A tyrosine on a loop, flanked by an aspartate and a cysteine, marked the binding site on the target, a demethylase. Nearby helices added valine and leucine side chains, another set of acids and several arginines.

Target sequence: MANIKDNKKGFKVIQISRKELVEELGQYGAIGICDYCNETASTGYYIAVLNQWFCPKCYQEWYHRATYYPEDAKVENRNFEFYKNIFGL

Starting minibinder, 91 residues: QSLRERLEEILEILEEAREIRRESDSAEAIEEAEALLEEAKELIKDLVAELAGMGAPYSQFAIRLSKAASIETPSQAIFILEGVLEQLRRQ

This is the structural model for those sequences.
């Protein structure tokens, strides 16, 4: 089940399983491949500021180095609201 | 022109887009920054096509670059591409 993932840096993140990703977006080609490493994952994190779905390992590596920039907010919020609507959050 | 030099040129375009967005939230600024992102995306696609014809590790760089081309925030696109440059230096 998709869930909003809190974090201390303020990024808008949704945890989405491969099953739910395929159920909701499979018609549009989603197959559950990490957008960073191109490997399959049973669960992952949609990162709205990137508009990408990462496996847990790639998410943690990105998050560790990531910096939140206020100028990203409008694009991030647009992407986040779109995905919230898709997954009923 | 080397792979490093091409990536640095793409970064210059993205840095211009970032500067525009740091200065303004207007619809005009967003549109101008998006046009620069599309320019950078086209250059990335050209580079990906060249790298895809090479074996590892260049085929892995092509995959990462292709995915990074969809990023709509200049600051985050820069961050990802700088990570690719770091990995290239390790080659």
């Amino acid at each position: 089940m998709a869930n909003i993932k809190d974090n201390k840096k303020g990024f808008k993140v949704i945890q989405i399983s491969r099953k739910e990703l395929v159920e909701e977006l499979g018609q549009y080609g989603a197959i559950g491949i990490c957008d960073y490493c191109n490997e399959t994952a049973s669960t992952g994190y949609y990162i709205a500021v990137l508009n990408q779905w990462f496996c847990p390992k790639c998410y943690q590596e990105w998050y560790h180095r990531a910096t939140y920039y206020p100028e990203d907010a409008k694009v991030e919020n647009r992407n986040f609201e779109f995905y919230k609507n898709i997954f009923g959050l | 022109q080397s792979l490093r030099e091409r990536l640095e040129e793409i970064l210059e375009i993205l840095e211009e887009a970032r500067e525009i967005r740091r200065e303004s939230d207007s619809a005009e600024a967003i549109e101008e920054a998006e046009a620069l992102l599309e320019e950078a995306k086209e250059l990335i696609k050209d580079l990906v096509a060249e790298l895809a014809g090479m074996g590892a590790p260049y085929s892995q760089f092509a995959i990462r670059l292709s995915k990074a081309a969809s990023i709509e925030t200049p600051s985050q696109a820069i961050f990802i591409l700088e990570g690719v440059l770091e990995q290239l230096r390790r080659q």

All structures and outcomes here were computed rather than measured, and real binding may differ.

The binder used its first, third and fourth helices and the loop between the latter two. Each step altered the best design so far, called the parent.

Step 1 put histidine in place of Arg22, threonine in place of Ser75 and histidine in place of Glu86. Arg22 had formed a salt bridge, and Ser75 a hydrogen bond, with target Glu71; Ser75 also touched target Tyr69, while Glu86 had no steady partner. With these substitutions, the target was predicted to be held more tightly, and all were kept. In a shifted pose, His22 hydrogen-bonded to target Glu71 and Thr75 to target Asp72, while His86 grazed target Tyr36. No single substitution could be credited.

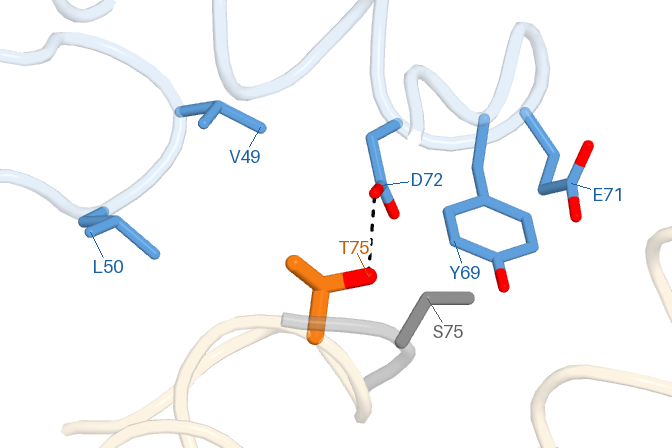
Threonine in place of Ser75 near target Tyr69, Glu71 and Asp72, with the old side chain gray, the new one orange and target residues blue. Dashes in these pictures mark polar contacts in a single prediction; only those that persist from model to model count as bonds in the text.

Step 2 put tyrosine in place of Glu72 and phenylalanine in place of Gln76. Glu72, in the loop, had paired with target Arg78; Gln76 had touched target Leu50 and hydrogen-bonded to the backbone of target Val49. Against the target, this was a large predicted regression from the parent. No reliable pose emerged, perhaps because the rings could not replace those polar links.

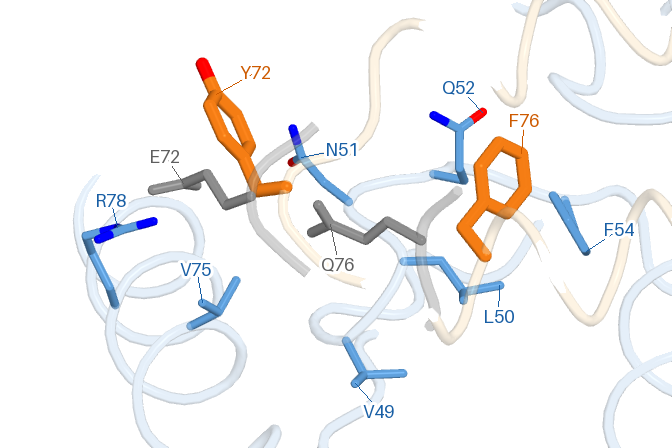
Phenylalanine in place of Gln76 and tyrosine in place of Glu72, with target Val49, Leu50 and Arg78.

Step 3 put alanine in place of Phe79, whose ring on the fourth helix had rested against target Tyr36, Leu50, Phe54 and Trp62. In predicted binding, the variant was greatly improved, and it became the parent. Ala79 touched only target Leu50, but the first helix gained contacts: Glu19 and His22 with target Tyr69, and Arg21 with target Glu71. Removing the ring probably let the binder settle better.

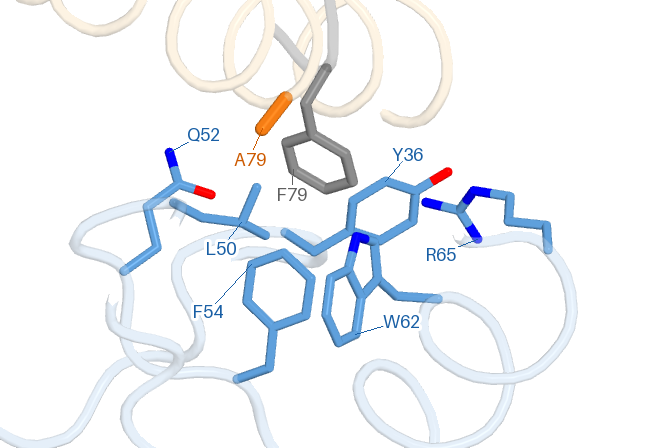
Alanine in place of Phe79, with target Tyr36, Leu50, Phe54 and Trp62.

Step 4 put serine in place of Thr75, which had hydrogen-bonded to target Asp72, and methionine in place of Ile80, which had brushed target Gln52. The target was expected to be held about equally tightly, so the parent stayed. Ser75 kept the hydrogen bond and Met80 remained marginal, suggesting that either small hydroxyl side chain served at position 75.

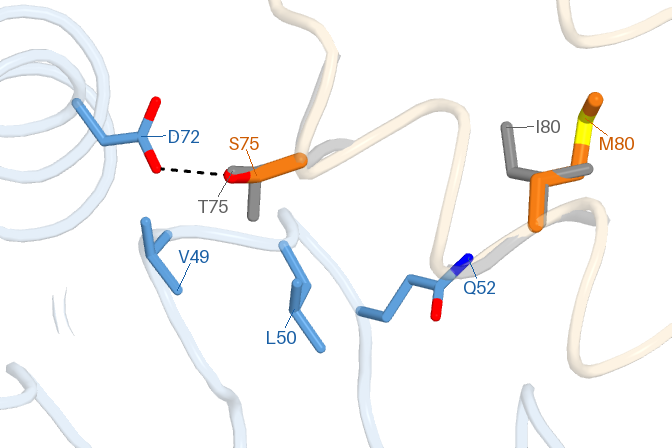
Serine in place of Thr75 and methionine in place of Ile80, with target Gln52 and Asp72.

Step 5 put lysine in place of Arg64, leucine in place of Glu72 and valine in place of Ala79. Arg64, on the third helix, had hydrogen-bonded to the target backbone at Asp35 and Tyr36; Glu72 had met target Arg78, and Ala79 target Leu50. The prediction was a regression from the parent. Lys64 kept the backbone bonds, but Leu72 lost contact and Val79 reached target Tyr36 and Phe54 as well. The missing salt bridge or renewed bulk may have been responsible.

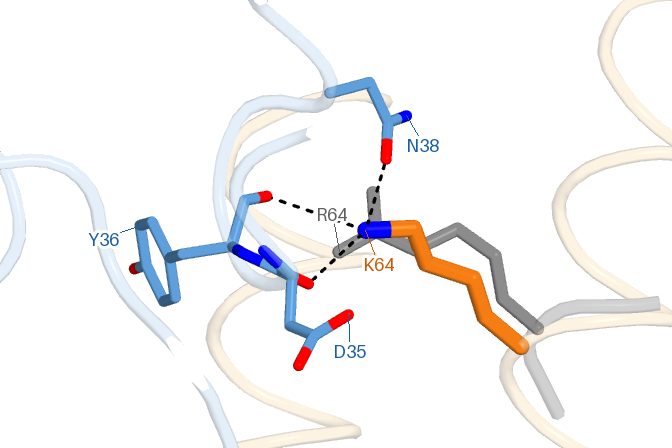
Lysine in place of Arg64, with target Asp35, Tyr36 and Asn38.

Step 6 put asparagine in place of Gln87, a fourth-helix residue that had scarcely reached target Asn38. Binding-wise, the variant was computed to be essentially unchanged, and it was set aside. Asn87 hydrogen-bonded to the backbone of target Tyr36 and touched target Cys37, without evident benefit.

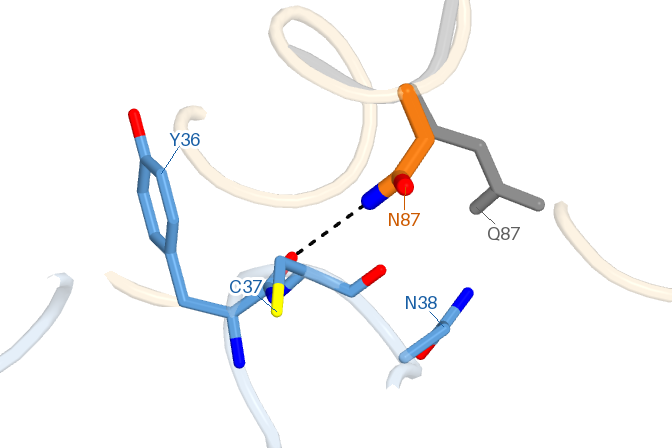
Asparagine in place of Gln87, with target Tyr36, Cys37 and Asn38.

Step 7 put aspartate in place of Glu72, the partner of target Arg78, and leucine in place of Ala79, the neighbor of target Leu50. The target was predicted to be held far more weakly. The pose moved, Asp72 lacked the salt bridge, and Leu79 found no lasting contact. Aspartate may have been too short, or leucine too large to fit.

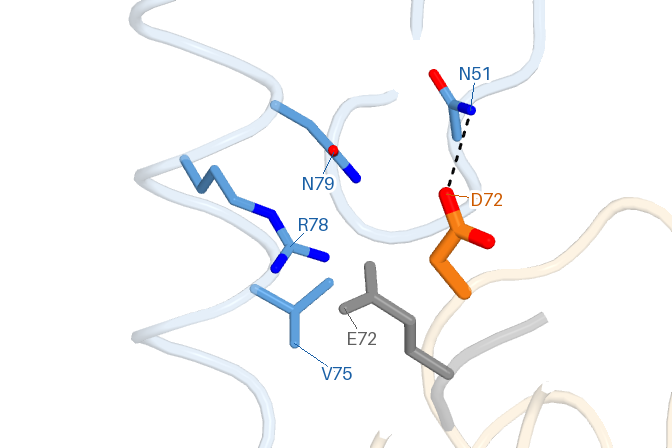
Aspartate in place of Glu72, with target Val75 and Arg78.

Step 8 put glutamine in place of Ala77, serine in place of Ile80 and glutamate in place of His86. Ala77 had lacked a steady partner, Ile80 had skimmed target Gln52, and His86 had lain against target Tyr36 and Cys37. This was a modelled regression from the parent. None of the new residues held a contact, and the binder shifted, taking Arg18 and Glu19 off target Tyr69. Losing the histidine's packing was one plausible cause.

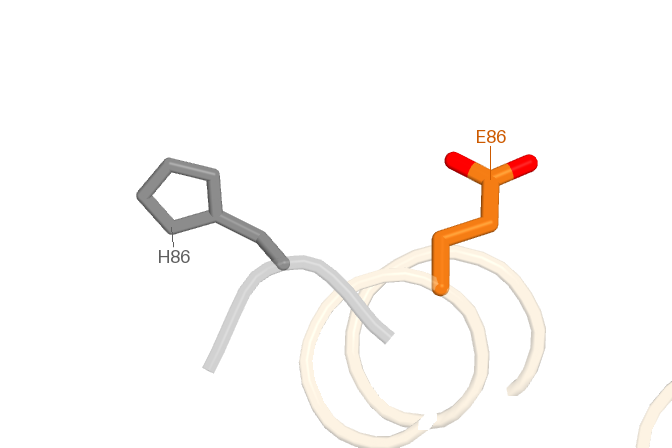
Glutamate in place of His86, with the old binder laid onto the new pose and no target residue near enough to draw.

Step 9 put phenylalanine in place of His22 and tyrosine in place of Gly83. His22 had touched target Tyr69 and hydrogen-bonded to target Glu71; Gly83, on the fourth helix, had grazed target Tyr36. In predicted binding, the variant was severely impaired. Phe22 met target Tyr69 and Pro70, but its ring could offer no hydrogen bond. Tyr83 engaged target Asp35, Tyr36 and Asn38, possibly crowding a loop where Arg64 and His86 lost contacts.

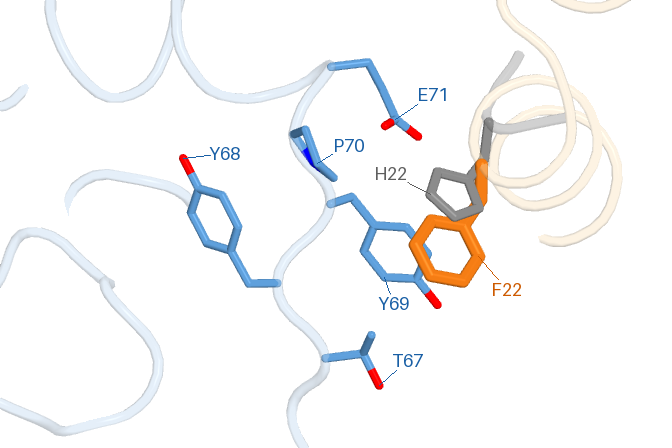
Phenylalanine in place of His22, with target Tyr69, Pro70 and Glu71.

Step 10 put leucine in place of Arg18, which had leaned on target Tyr69 from the first helix. The target was expected to be held more weakly. Leu18 still touched the tyrosine, but Glu19 lost its bond to it and His22 its packing against target Glu71. The long arginine may have helped seat this helix.

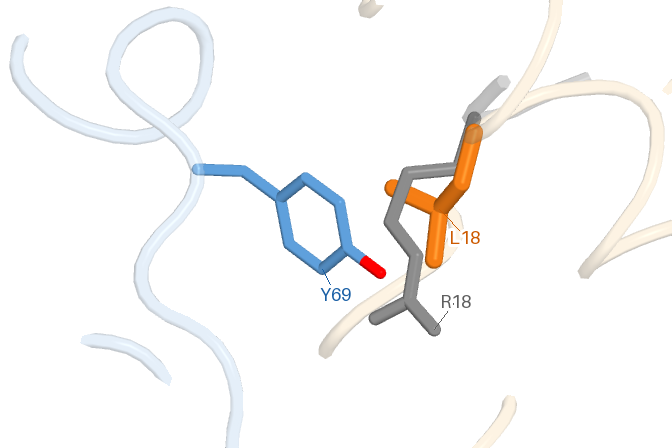
Leucine in place of Arg18, with target Tyr69.

Step 11 put alanine in place of Ile71, a loop residue without steady target contact, and asparagine in place of Gln87, at the edge of target Asn38. This was a predicted improvement on the parent, and both were kept. Asn87 again bonded to the backbone of target Tyr36, while Ala71 made no lasting contact. Since asparagine alone had been neutral, the gain pointed to Ala71 or the combination, though the contacts did not explain it.

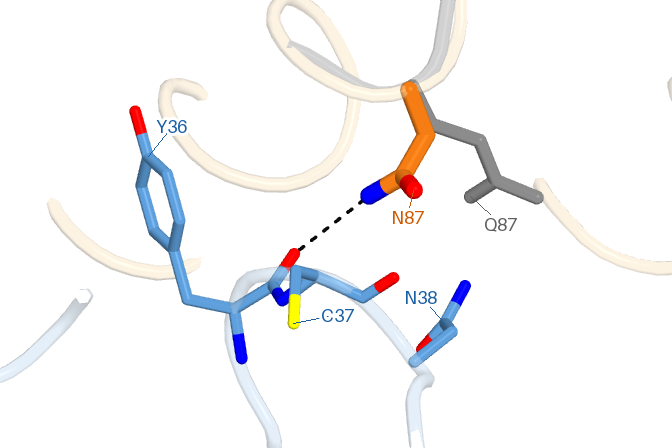
Asparagine in place of Gln87, beside target Tyr36, Cys37 and Asn38.

Step 12 put tryptophan in place of Glu19, which had hydrogen-bonded to target Tyr69. Binding-wise, the variant was modelled as about unchanged, and the parent stayed. Trp19 had no stable partner, so that bond appeared dispensable.

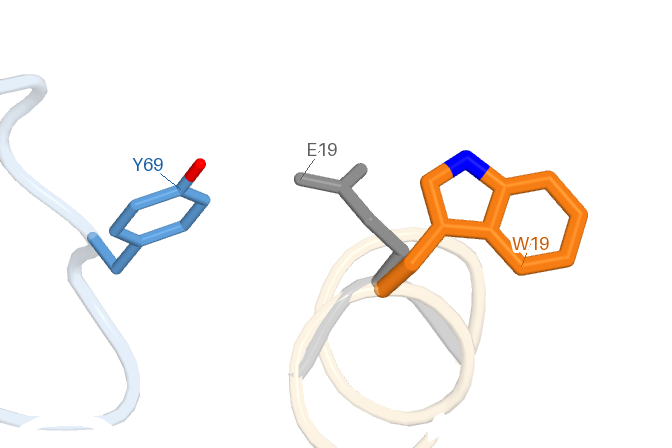
Tryptophan in place of Glu19, with target Tyr69.

Step 13 put isoleucine in place of Arg18, histidine in place of Arg64 and phenylalanine in place of Gly83. These had respectively touched target Tyr69, bonded to the backbone of target Asp35 and brushed target Tyr36. The target was predicted to be held much more weakly. Ile18 kept its contact, but His64 hardly reached the target. Phe83 lay against target Tyr36 as His86 and Asn87 lost their hold there, again suggesting crowding.

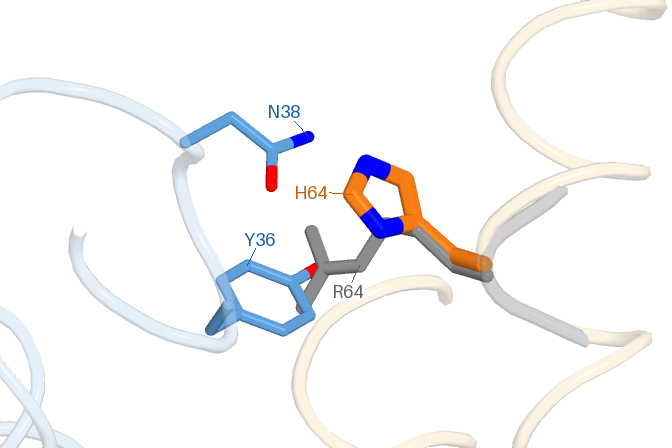
Histidine in place of Arg64, with target Tyr36 and Asn38 and the old binder laid onto the new pose.

Step 14 put leucine in place of Glu19, the hydrogen-bond partner of target Tyr69. The prediction was essentially no change from the parent, which was retained. Leu19 made no steady contact, further evidence that this position contributed little.

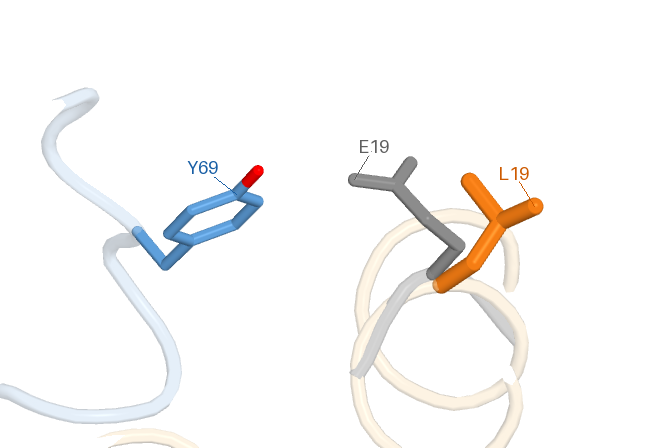
Leucine in place of Glu19, with target Tyr69.

Step 15 put valine in place of Glu19 and lysine in place of both Thr73 and Thr75, which had met target Tyr69, Val75 and Asp72 respectively. In computed binding, the variant was greatly impaired. Val19 lost contact and Lys73 still touched target Val75. Lys75 lay against target Val49, Leu50 and Tyr69 instead of pairing with the aspartate. Trading a hydrogen bond for a charge among largely nonpolar groups was a likely cost.

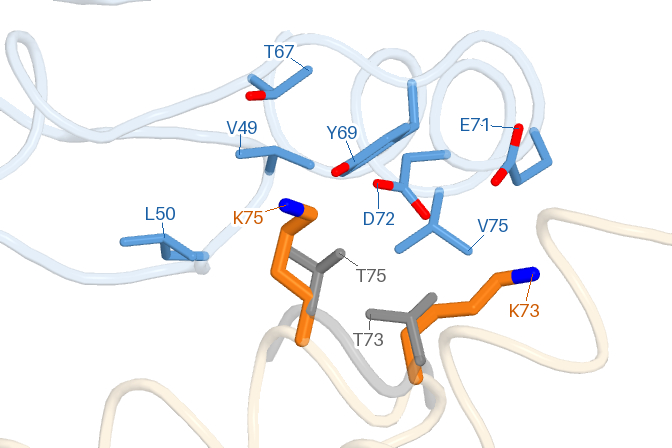
Lysine in place of Thr75 and Thr73, with target Val49, Leu50, Tyr69, Asp72 and Val75.

Step 16 put aspartate in place of Glu19, lysine in place of Glu72 and asparagine in place of Gly83. Their target partners had included Tyr69, Arg78 and, faintly, Tyr36. This was a predicted regression from the parent. Asp19 scarcely reached the target, while Asn83 hydrogen-bonded to target Asp35, Tyr36 and Asn38. Lys72 lost the salt bridge, and repulsion from target Arg78 may have outweighed the new bonds.

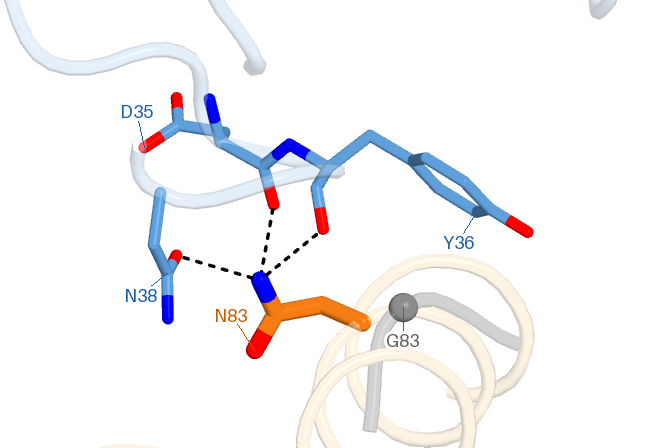
Asparagine in place of Gly83, with target Asp35, Tyr36 and Asn38.

The best design came from step 11 and carried His22, Ala71, Thr75, Ala79, His86 and Asn87. It was predicted to bind far better than the start, with a confidently modelled interface.

Final sequence: QSLRERLEEILEILEEAREIRHESDSAEAIEEAEALLEEAKELIKDLVAELAGMGAPYSQFAIRLSKAASAETPTQAIAILEGVLHNLRRQ

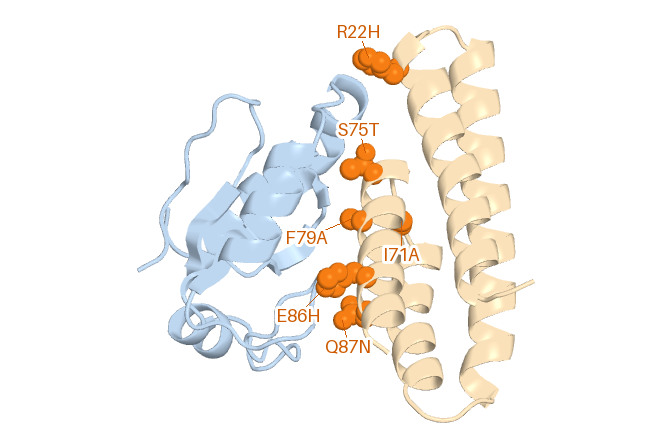
The whole final complex, with the target pale blue, the binder pale orange and side chains that differ from the start as orange spheres.

Above all, the predictions favored a small side chain at binder position 79, against target Leu50. They also favored glutamate at 72 for target Arg78, a small hydroxyl side chain at 75 for target Asp72, arginine at 18 for target Tyr69, and histidine at 22 for target Glu71. Gln76 rested on target Leu50, while Arg64, His86, Asn87 and Arg90 held the target loop from Asp35 to Glu39. Ala71 helped alongside Asn87, and position 19 tolerated variety.

The predictions argued against bulk at binder positions 79 and 83, lysine at 75, an aromatic ring at 76 and any loss of Glu72, although only position 79 among these was tested alone. A good overall fit appeared to matter more than extra contacts from any one residue.